Editing a nanobody against a transthyretin-like protein

The surface this nanobody covered was a stretch of beta strands and a neighboring loop, where aromatic side chains lay among charged ones. It belonged to a transthyretin-like family protein from Strongyloididae, and the sequence shown may be just one domain. All structures and outcomes here were computed, and none was checked by experiment.

Target sequence: MFFHLSKIIFLSISFTLTYCCSATSSKNVYSTGVKGIVTCNGTPAKNVKVQIYDKNAIGKDTEISYGFSDEKGRFGIRGNEKVVIGNFNPYYAITHNCNNDNQICKRKFTNEINKKYIEKNTRSYDVYDAGVIELAPKRSNELRDCSV

Starting nanobody: QVQLVESGGGLVQTGGSLRLSCAASGRTSILSEIGWFRQAPGKEREFVSSIELSVGSTFYANSVKGRFTISRDNAKNTVYLQMNSLKAEDTAVYYCAALGKGQSGFEYPNSYAYWGQGTQVTVSS

Backbone model:
């Protein structure tokens, strides 16, 4: 029902205000996405996990979607979240095994999603194109993920 | 099990319109997104459009923006692709495809778990 949100907002706001007795806060859905190509030492890396999270000021960050790279290292994922109060602060995470000898845990790093690619109550194909992401180098924010 | 069945393909003149349908059956509650891909002879299968089933967000390839509209009827478990202002370049077999719950992978066909058999669209001058 969210694809008609601008028209529904006026109807929903009236209904919600009558029902909730609060300010004009309503069903706000934020959407974002990221695409790119992952490589390990220059070679396309398949089955690399990519996730979109919303960073929460309080508590655990919310995973809103996930996906995996294909045989050509390509990935493309989108996520959406209803945010009633506060901000939508999305980032993406990549979990992989490039140059990760004989360990149970995987390498994981995160990057912000450019605010230009955050959509509210709209339909857009424009996702953040992260370009080619070489997985071999260690990033300053890299961590070890033993849950996968 | 999930089955996807396309219908509505056919022969149409340049500038004309067609409406494709993708009927989903079986265990459709596990689906998160339904979309359309197309494949012209000698070319790779390419993304056309998709709709997220939870929030109804829609997505379009740049080549079809403004001409094609994806929509859904949840009561019928059916997704529609309204194709207007058709061009010769739109000639292809159109496939319906679906993603499982929590998954996203909109541009790349290998991410999609469920596929229909395809319906031919031919645009002639």
């Amino acid at each position: 029902m969210f694809f008609h949100l601008s028209k529904i907002i006026f109807l929903s706001i009236s209904f919600t205000l009558t029902y909730c007795c609060s300010a004009t806060s309503s069903k706000n859905v934020y959407s974002t996405g990221v695409k790119g190509i992952v490589t390990c030492n220059g070679t396309p890396a398949k089955n690399v996990k990519v996730q979109i999270y919303d960073k929460n000021a309080i508590g655990k960050d919310t995973e809103i979607s996930y996906g995996f790279s294909d045989e050509k290292g390509r990935f493309g994922i989108r996520g959406n979240e209803k945010v009633v109060i506060g901000n939508f602060n999305p980032y993406y995470a990549i979990t992989h095994n490039c140059n990760n000898d004989n360990q149970i845990c995987k390498r994981k790093f995160t990057n912000e999603i450019n605010k230009k690619y955050i959509e509210k109550n709209t339909r857009s194909y424009d996702v953040y194109d992260a370009g080619v992401i070489e997985l071999a180098p260690k990033r300053s924010n890299e961590l070890r993920d033993c849950s996968v | 099990q999930v089955q996807l069945v396309e219908s509505g393909g056919g022969l149409v003149q340049t500038g004309g319109s067609l409406r494709l349908s993708c009927a989903a059956s079986g265990r459709t509650s596990i689906l998160s997104e339904i979309g359309w891909f197309r494949q012209a002879p000698g070319k790779e299968r390419e993304f056309v459009s998709s709709i997220e089933l939870s929030v109804g967000s829609t997505f379009y390839a740049n080549s079809v923006k403004g001409r094609f509209t994806i929509s859904r009827d949840n009561a019928k478990n059916t997704v529609y692709l309204q194709m207007n202002s058709l061009k010769a370049e739109d000639t292809a077999v159109y496939y319906c495809a679906a993603l499982g719950k929590g998954q996203s992978g909109f541009e790349y066909p290998n991410s999609y778990a469920y596929w229909g058999q395809g319906t031919q669209v031919t645009v002639s001058s």

Residues are numbered sequentially along each chain, with no antibody numbering scheme. At the start, the binder's CDR3 loop lay against the target's Tyr66 and the strand from Arg74 to Arg78, while CDR2 reached toward the target's Asn80 and Tyr125. Each candidate was compared with the parent sequence, meaning the best design up to that point.

The first candidate put isoleucine in place of Ser57, a CDR2 residue that only grazed the target's Ser31. Predicted affinity increased, and the edit was kept. The isoleucine packed against the target's Asn80, Arg123 and Tyr125, although the binder's Glu52 lost its hydrogen bond to Asn80. A larger, nonpolar side chain probably filled space that serine had left open.

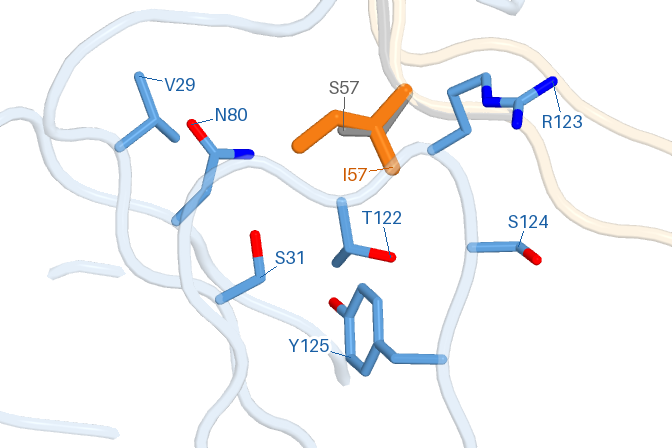
Isoleucine (orange) in place of Ser57 (gray, from the old binder laid onto the new pose), with target residues including Asn80, Arg123 and Tyr125 in blue. Only one of the repeated predictions is pictured each time, with dashes for its possible hydrogen bonds; the description keeps to bonds found in a majority of the models.

Next came tyrosine in place of Ser104 in CDR3. The serine paired its backbone with the target's Tyr66, packed against Ile77 and Arg78, and hydrogen-bonded to the Arg78 backbone. This candidate came out behind in the prediction and was dropped. It had no reliable pose, so its contacts could not be read, but a bulky ring may have been a poor fit so close to the target's strands.

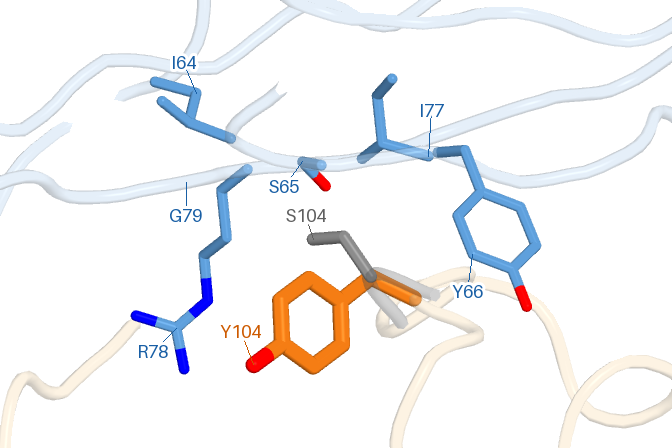
Tyrosine in place of Ser104, with the target's Tyr66, Ile77 and Arg78.

In CDR2, serine went in place of Thr58, which bonded to the backbone of the target's Arg123 through both its main chain and its side chain. Predicted affinity held steady, and the parent sequence stayed. Serine made the same bonds, suggesting that threonine's extra methyl group contributed little.

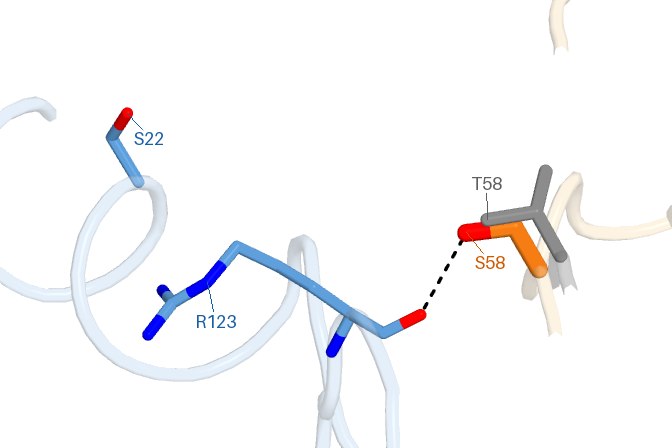
Serine in place of Thr58, with the target's Ser22 and Arg123.

Another CDR2 candidate had isoleucine in place of Glu52, which by then only brushed the target's Asn80. It came out ahead in the prediction and became the parent sequence. The contacts did not explain why: isoleucine also made only glancing contact, and the binder's Ile57 and Tyr108 lost packing on the target's Asn80 and Gly76, respectively. One possibility is that removing an unpaired charge made the interface easier to shield from water.

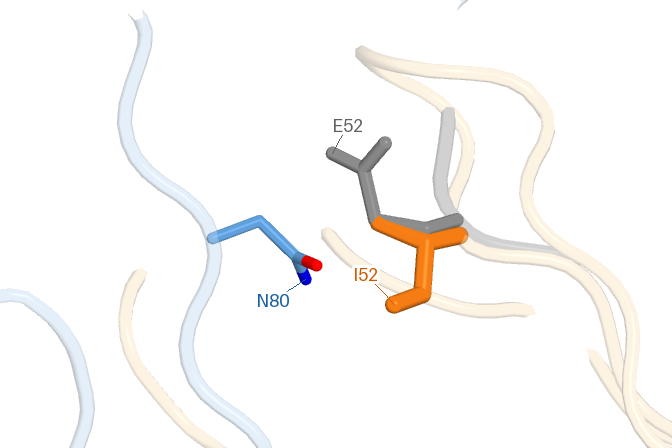
Isoleucine in place of Glu52, with the target's Asn80.

Leucine was then tried in place of Val55, a CDR2 residue resting on the target's Val29. Predicted affinity decreased, so valine stayed. Leucine kept that contact, reached the target's Asn80 and bonded through its backbone to Ser26. However, the binder's Ile57 came off the target's Tyr125, and Thr58 lost its backbone pairing with the target's Arg123. The longer side chain may have gained local contacts by displacing the rest of the loop.

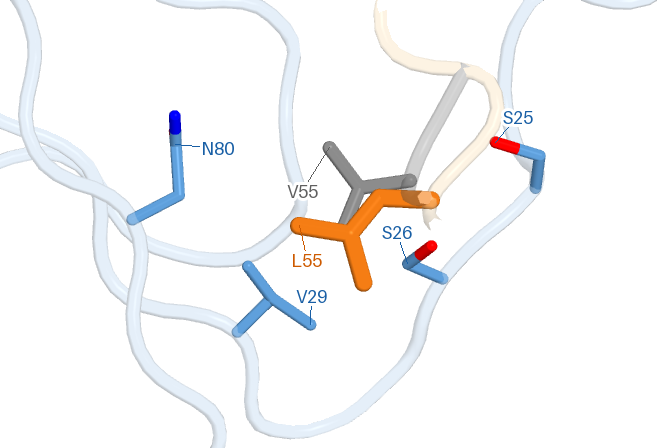
Leucine in place of Val55, with the target's Ser26, Val29 and Asn80.

The following edit was glutamine in place of Tyr108, whose ring in CDR3 lay on the target's Arg74 and Phe75. The candidate fell behind in the prediction and was set aside. Glutamine still touched Phe75 and hydrogen-bonded to the Arg74 backbone, but no longer packed on Arg74. A flexible amide was probably a poor substitute for a broad aromatic face.

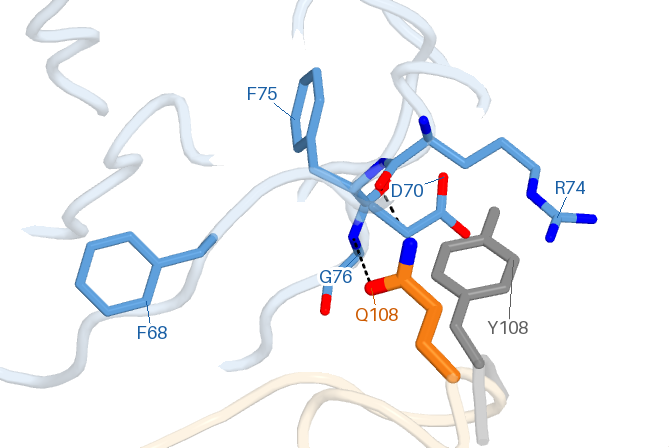
Glutamine in place of Tyr108, with the target's Arg74, Phe75 and Gly76.

Tyrosine in place of Ser104 returned, now on the parent sequence carrying both isoleucines. The serine still packed on the target's Ile77 and bonded to the backbones of Tyr66 and Arg78. Predicted affinity decreased sharply, and the edit was discarded. Tyrosine packed on the target's Ser65 and Arg78 and paired backbones with Arg78, but lost the Tyr66 bond and the Ile77 contact. Both attempts suggested that this spot suited a small residue able to sit close to the strands.

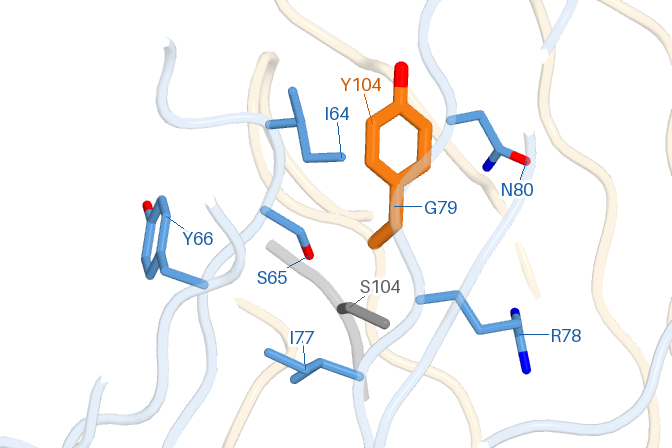
Tyrosine in place of Ser104, with the target's Ser65, Tyr66, Ile77 and Arg78.

Further along CDR3, leucine went in place of Glu107. The glutamate had formed a salt bridge with the target's Lys35 in the starting design, but now merely skimmed the target's Arg78. Predicted affinity increased, and leucine was carried forward. It packed on the target's Lys35 and Gly76, and the pose shifted. The binder's Glu44 gained a salt bridge with the target's Arg74, while Ser50 and Ile52 engaged the target's Arg78. The binder's Val55, Phe59 and Ser104 each gave up some packing. Leucine plausibly suited the hydrocarbon stem of the lysine, though the gain may also have come from the new pose.

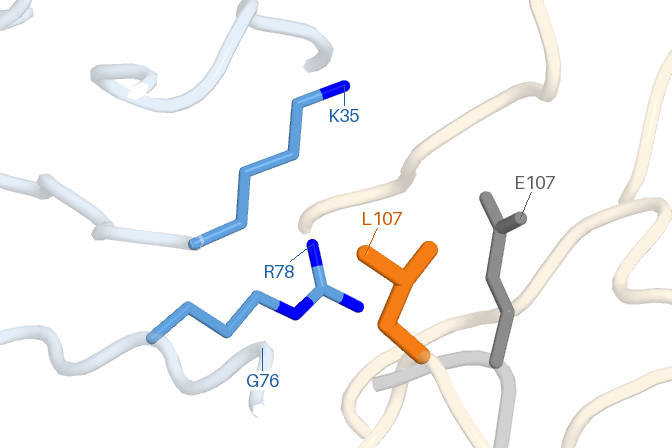
Leucine in place of Glu107, with the target's Lys35, Gly76 and Arg78.

The next candidate had glycine in place of Tyr108, which still lay on the target's Arg74 and Phe75. It came out far behind in the prediction and was not kept. Glycine made no lasting contact, and over in CDR2 the binder's Ile57 and Thr58 lost their backbone bonds to the target's Arg78. The ring may have helped steady the whole pose as well as covering its own patch.

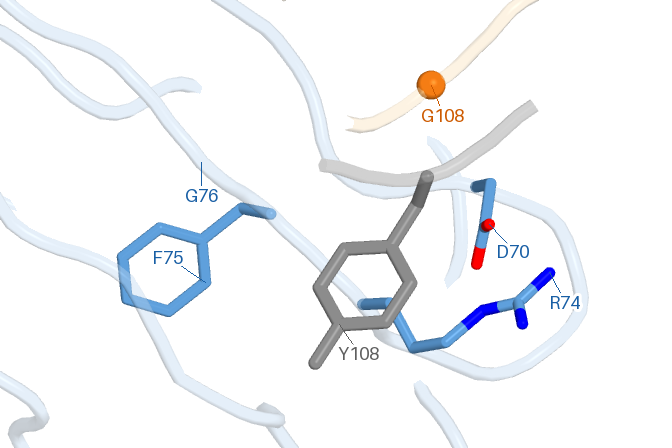
Glycine in place of Tyr108, with the target's Arg74 and Phe75.

In CDR1, valine was tried in place of Glu33, the salt-bridge partner of the target's Arg78. A large decrease in predicted affinity followed, and glutamate stayed. Valine had no stable contact with the target, and the binder's Ser50, Ile52 and Ile57 all lost interactions with Arg78. New packing on the target's Tyr125 did not make up for this. The glutamate likely balanced the arginine's charge and held it where CDR2 could reach it.

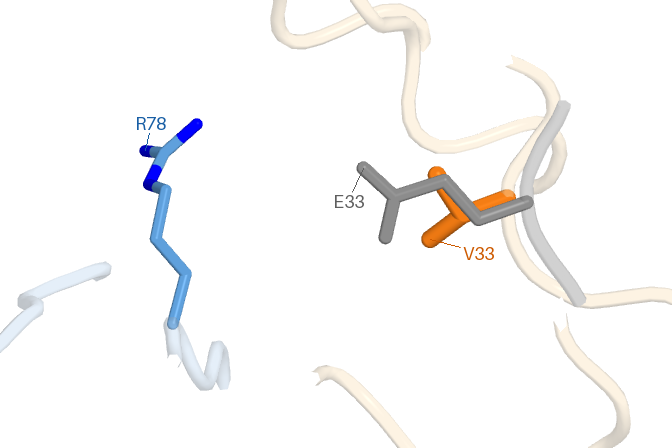
Valine in place of Glu33, with the target's Arg78.

Methionine then went in place of Thr58 in CDR2. Threonine's main chain bonded to the target's Arg78 and Arg123, and its side chain to the Arg123 backbone. The prediction came out about level, leaving the parent sequence unchanged. Methionine kept the main-chain bonds and traded the side-chain bond for packing on Arg123. Together with the serine result, this suggested that the backbone did most of the work here.

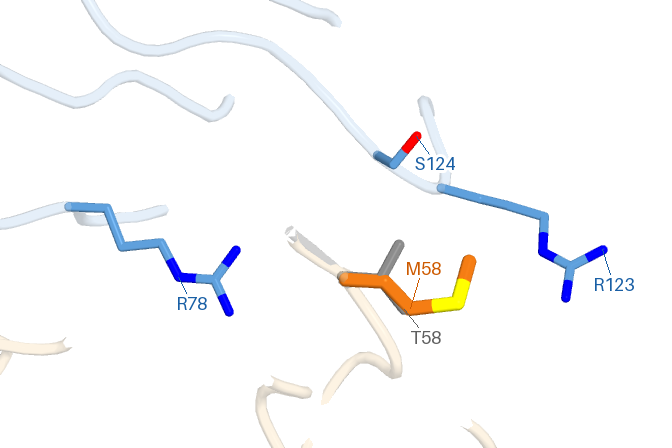
Methionine in place of Thr58, with the target's Arg78 and Arg123.

Glutamine in place of Tyr108 was also revisited in the shifted pose, where the ring covered the target's Arg74 and Phe75. This time predicted affinity decreased steeply, and tyrosine was retained. Glutamine packed on both residues and hydrogen-bonded to the target's Asp70, but the binder's Asn110 lost its contacts with the target's Phe68 and Asp70. Touching the same residues was apparently not enough: every replacement here pointed to the value of a large, rigid ring.

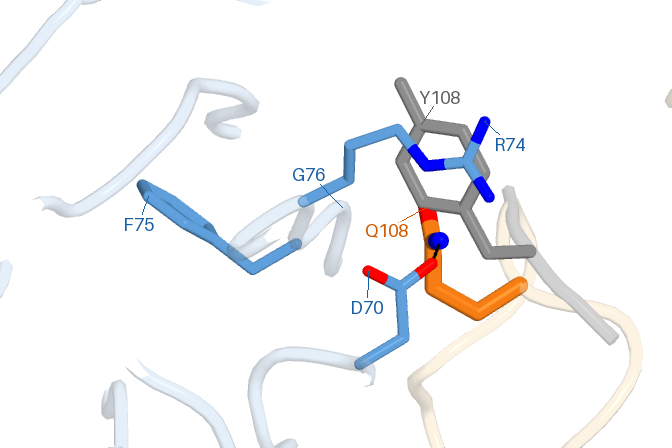
Glutamine in place of Tyr108, with the target's Asp70, Arg74 and Phe75.

Another edit put lysine in place of Ser50, a CDR2 residue hydrogen-bonded to the target's Arg78. The candidate landed well behind in the prediction and was dropped. No trustworthy pose emerged, but a long, positively charged side chain would be expected to crowd and repel the arginine.

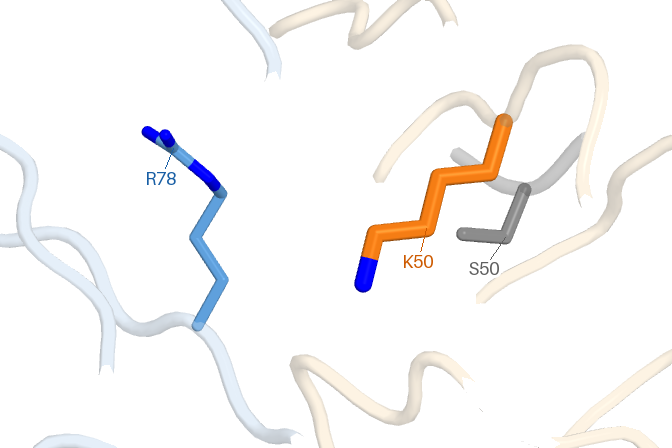
Lysine in place of Ser50, with the target's Arg78.

Back in CDR3, glutamine went in place of Gly102, which had only faint contact with the target's Tyr66. Predicted affinity was essentially unchanged, and glycine stayed. The new residue bonded to Tyr66 through its backbone, so the added side chain seemed to have little to do.

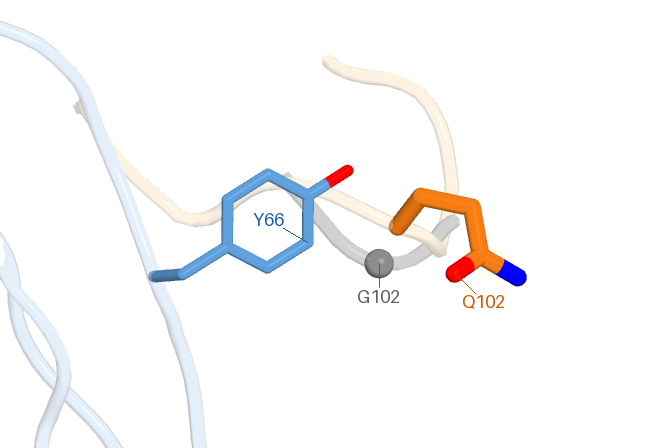
Glutamine in place of Gly102, with the target's Tyr66.

Tyrosine was tried in place of Phe106, a CDR3 residue that packed on the target's Gly76, Ile77, Arg78 and Val127 and paired its backbone with Gly76. Predicted affinity decreased by a wide margin, so phenylalanine remained. Tyrosine touched the same residues, but the backbone bond disappeared and the pose moved. The binder's Ile52 and Ile57 lost their hold on the target's Arg78, and Ile57 also left the target's Tyr125. The site probably had little room for an added hydroxyl.

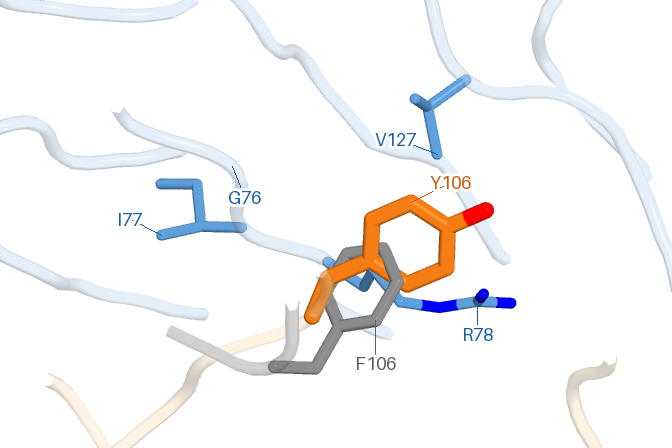
Tyrosine in place of Phe106, with the target's Gly76, Ile77, Arg78 and Val127.

The best design overall carried isoleucine in place of Ser57, isoleucine in place of Glu52 and leucine in place of Glu107. It came out far ahead of the starting nanobody in the prediction, with a confidently modelled interface.

Final nanobody: QVQLVESGGGLVQTGGSLRLSCAASGRTSILSEIGWFRQAPGKEREFVSSIILSVGITFYANSVKGRFTISRDNAKNTVYLQMNSLKAEDTAVYYCAALGKGQSGFLYPNSYAYWGQGTQVTVSS

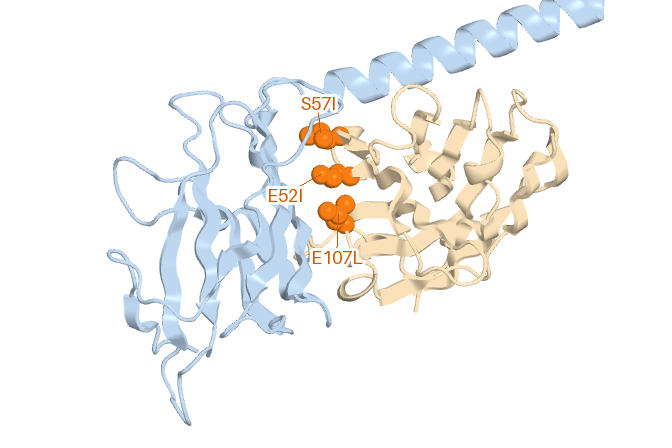
The final complex, with the target in pale blue, the binder in pale orange and the side chains that differ from the start as orange spheres.

The predictions favored a binder built around the target's Arg78, with an acidic residue at binder position 33 to pair with it and a small polar residue at 50 alongside. In CDR3 they favored a small serine at 104 against the target's strands, phenylalanine at 106 over the target's Gly76 to Arg78 and Val127, and an aromatic ring at 108 on the target's Arg74 and Phe75. Aliphatic side chains did well at binder positions 52, 57 and 107, packing on the target's Arg78, Tyr125 and Lys35, respectively. Positions 58 and 102, which bonded largely through their backbones, tolerated the substitutions tried.

The changes to avoid, as modelled, were extra bulk at binder positions 55 and 104, a hydroxyl on the ring at 106, lysine at 50, and loss of the charge at 33 or the ring at 108. The predictions rewarded replacing weakly engaged polar residues with nonpolar ones, while leaving the well-paired charge and the close-fitting side chains alone.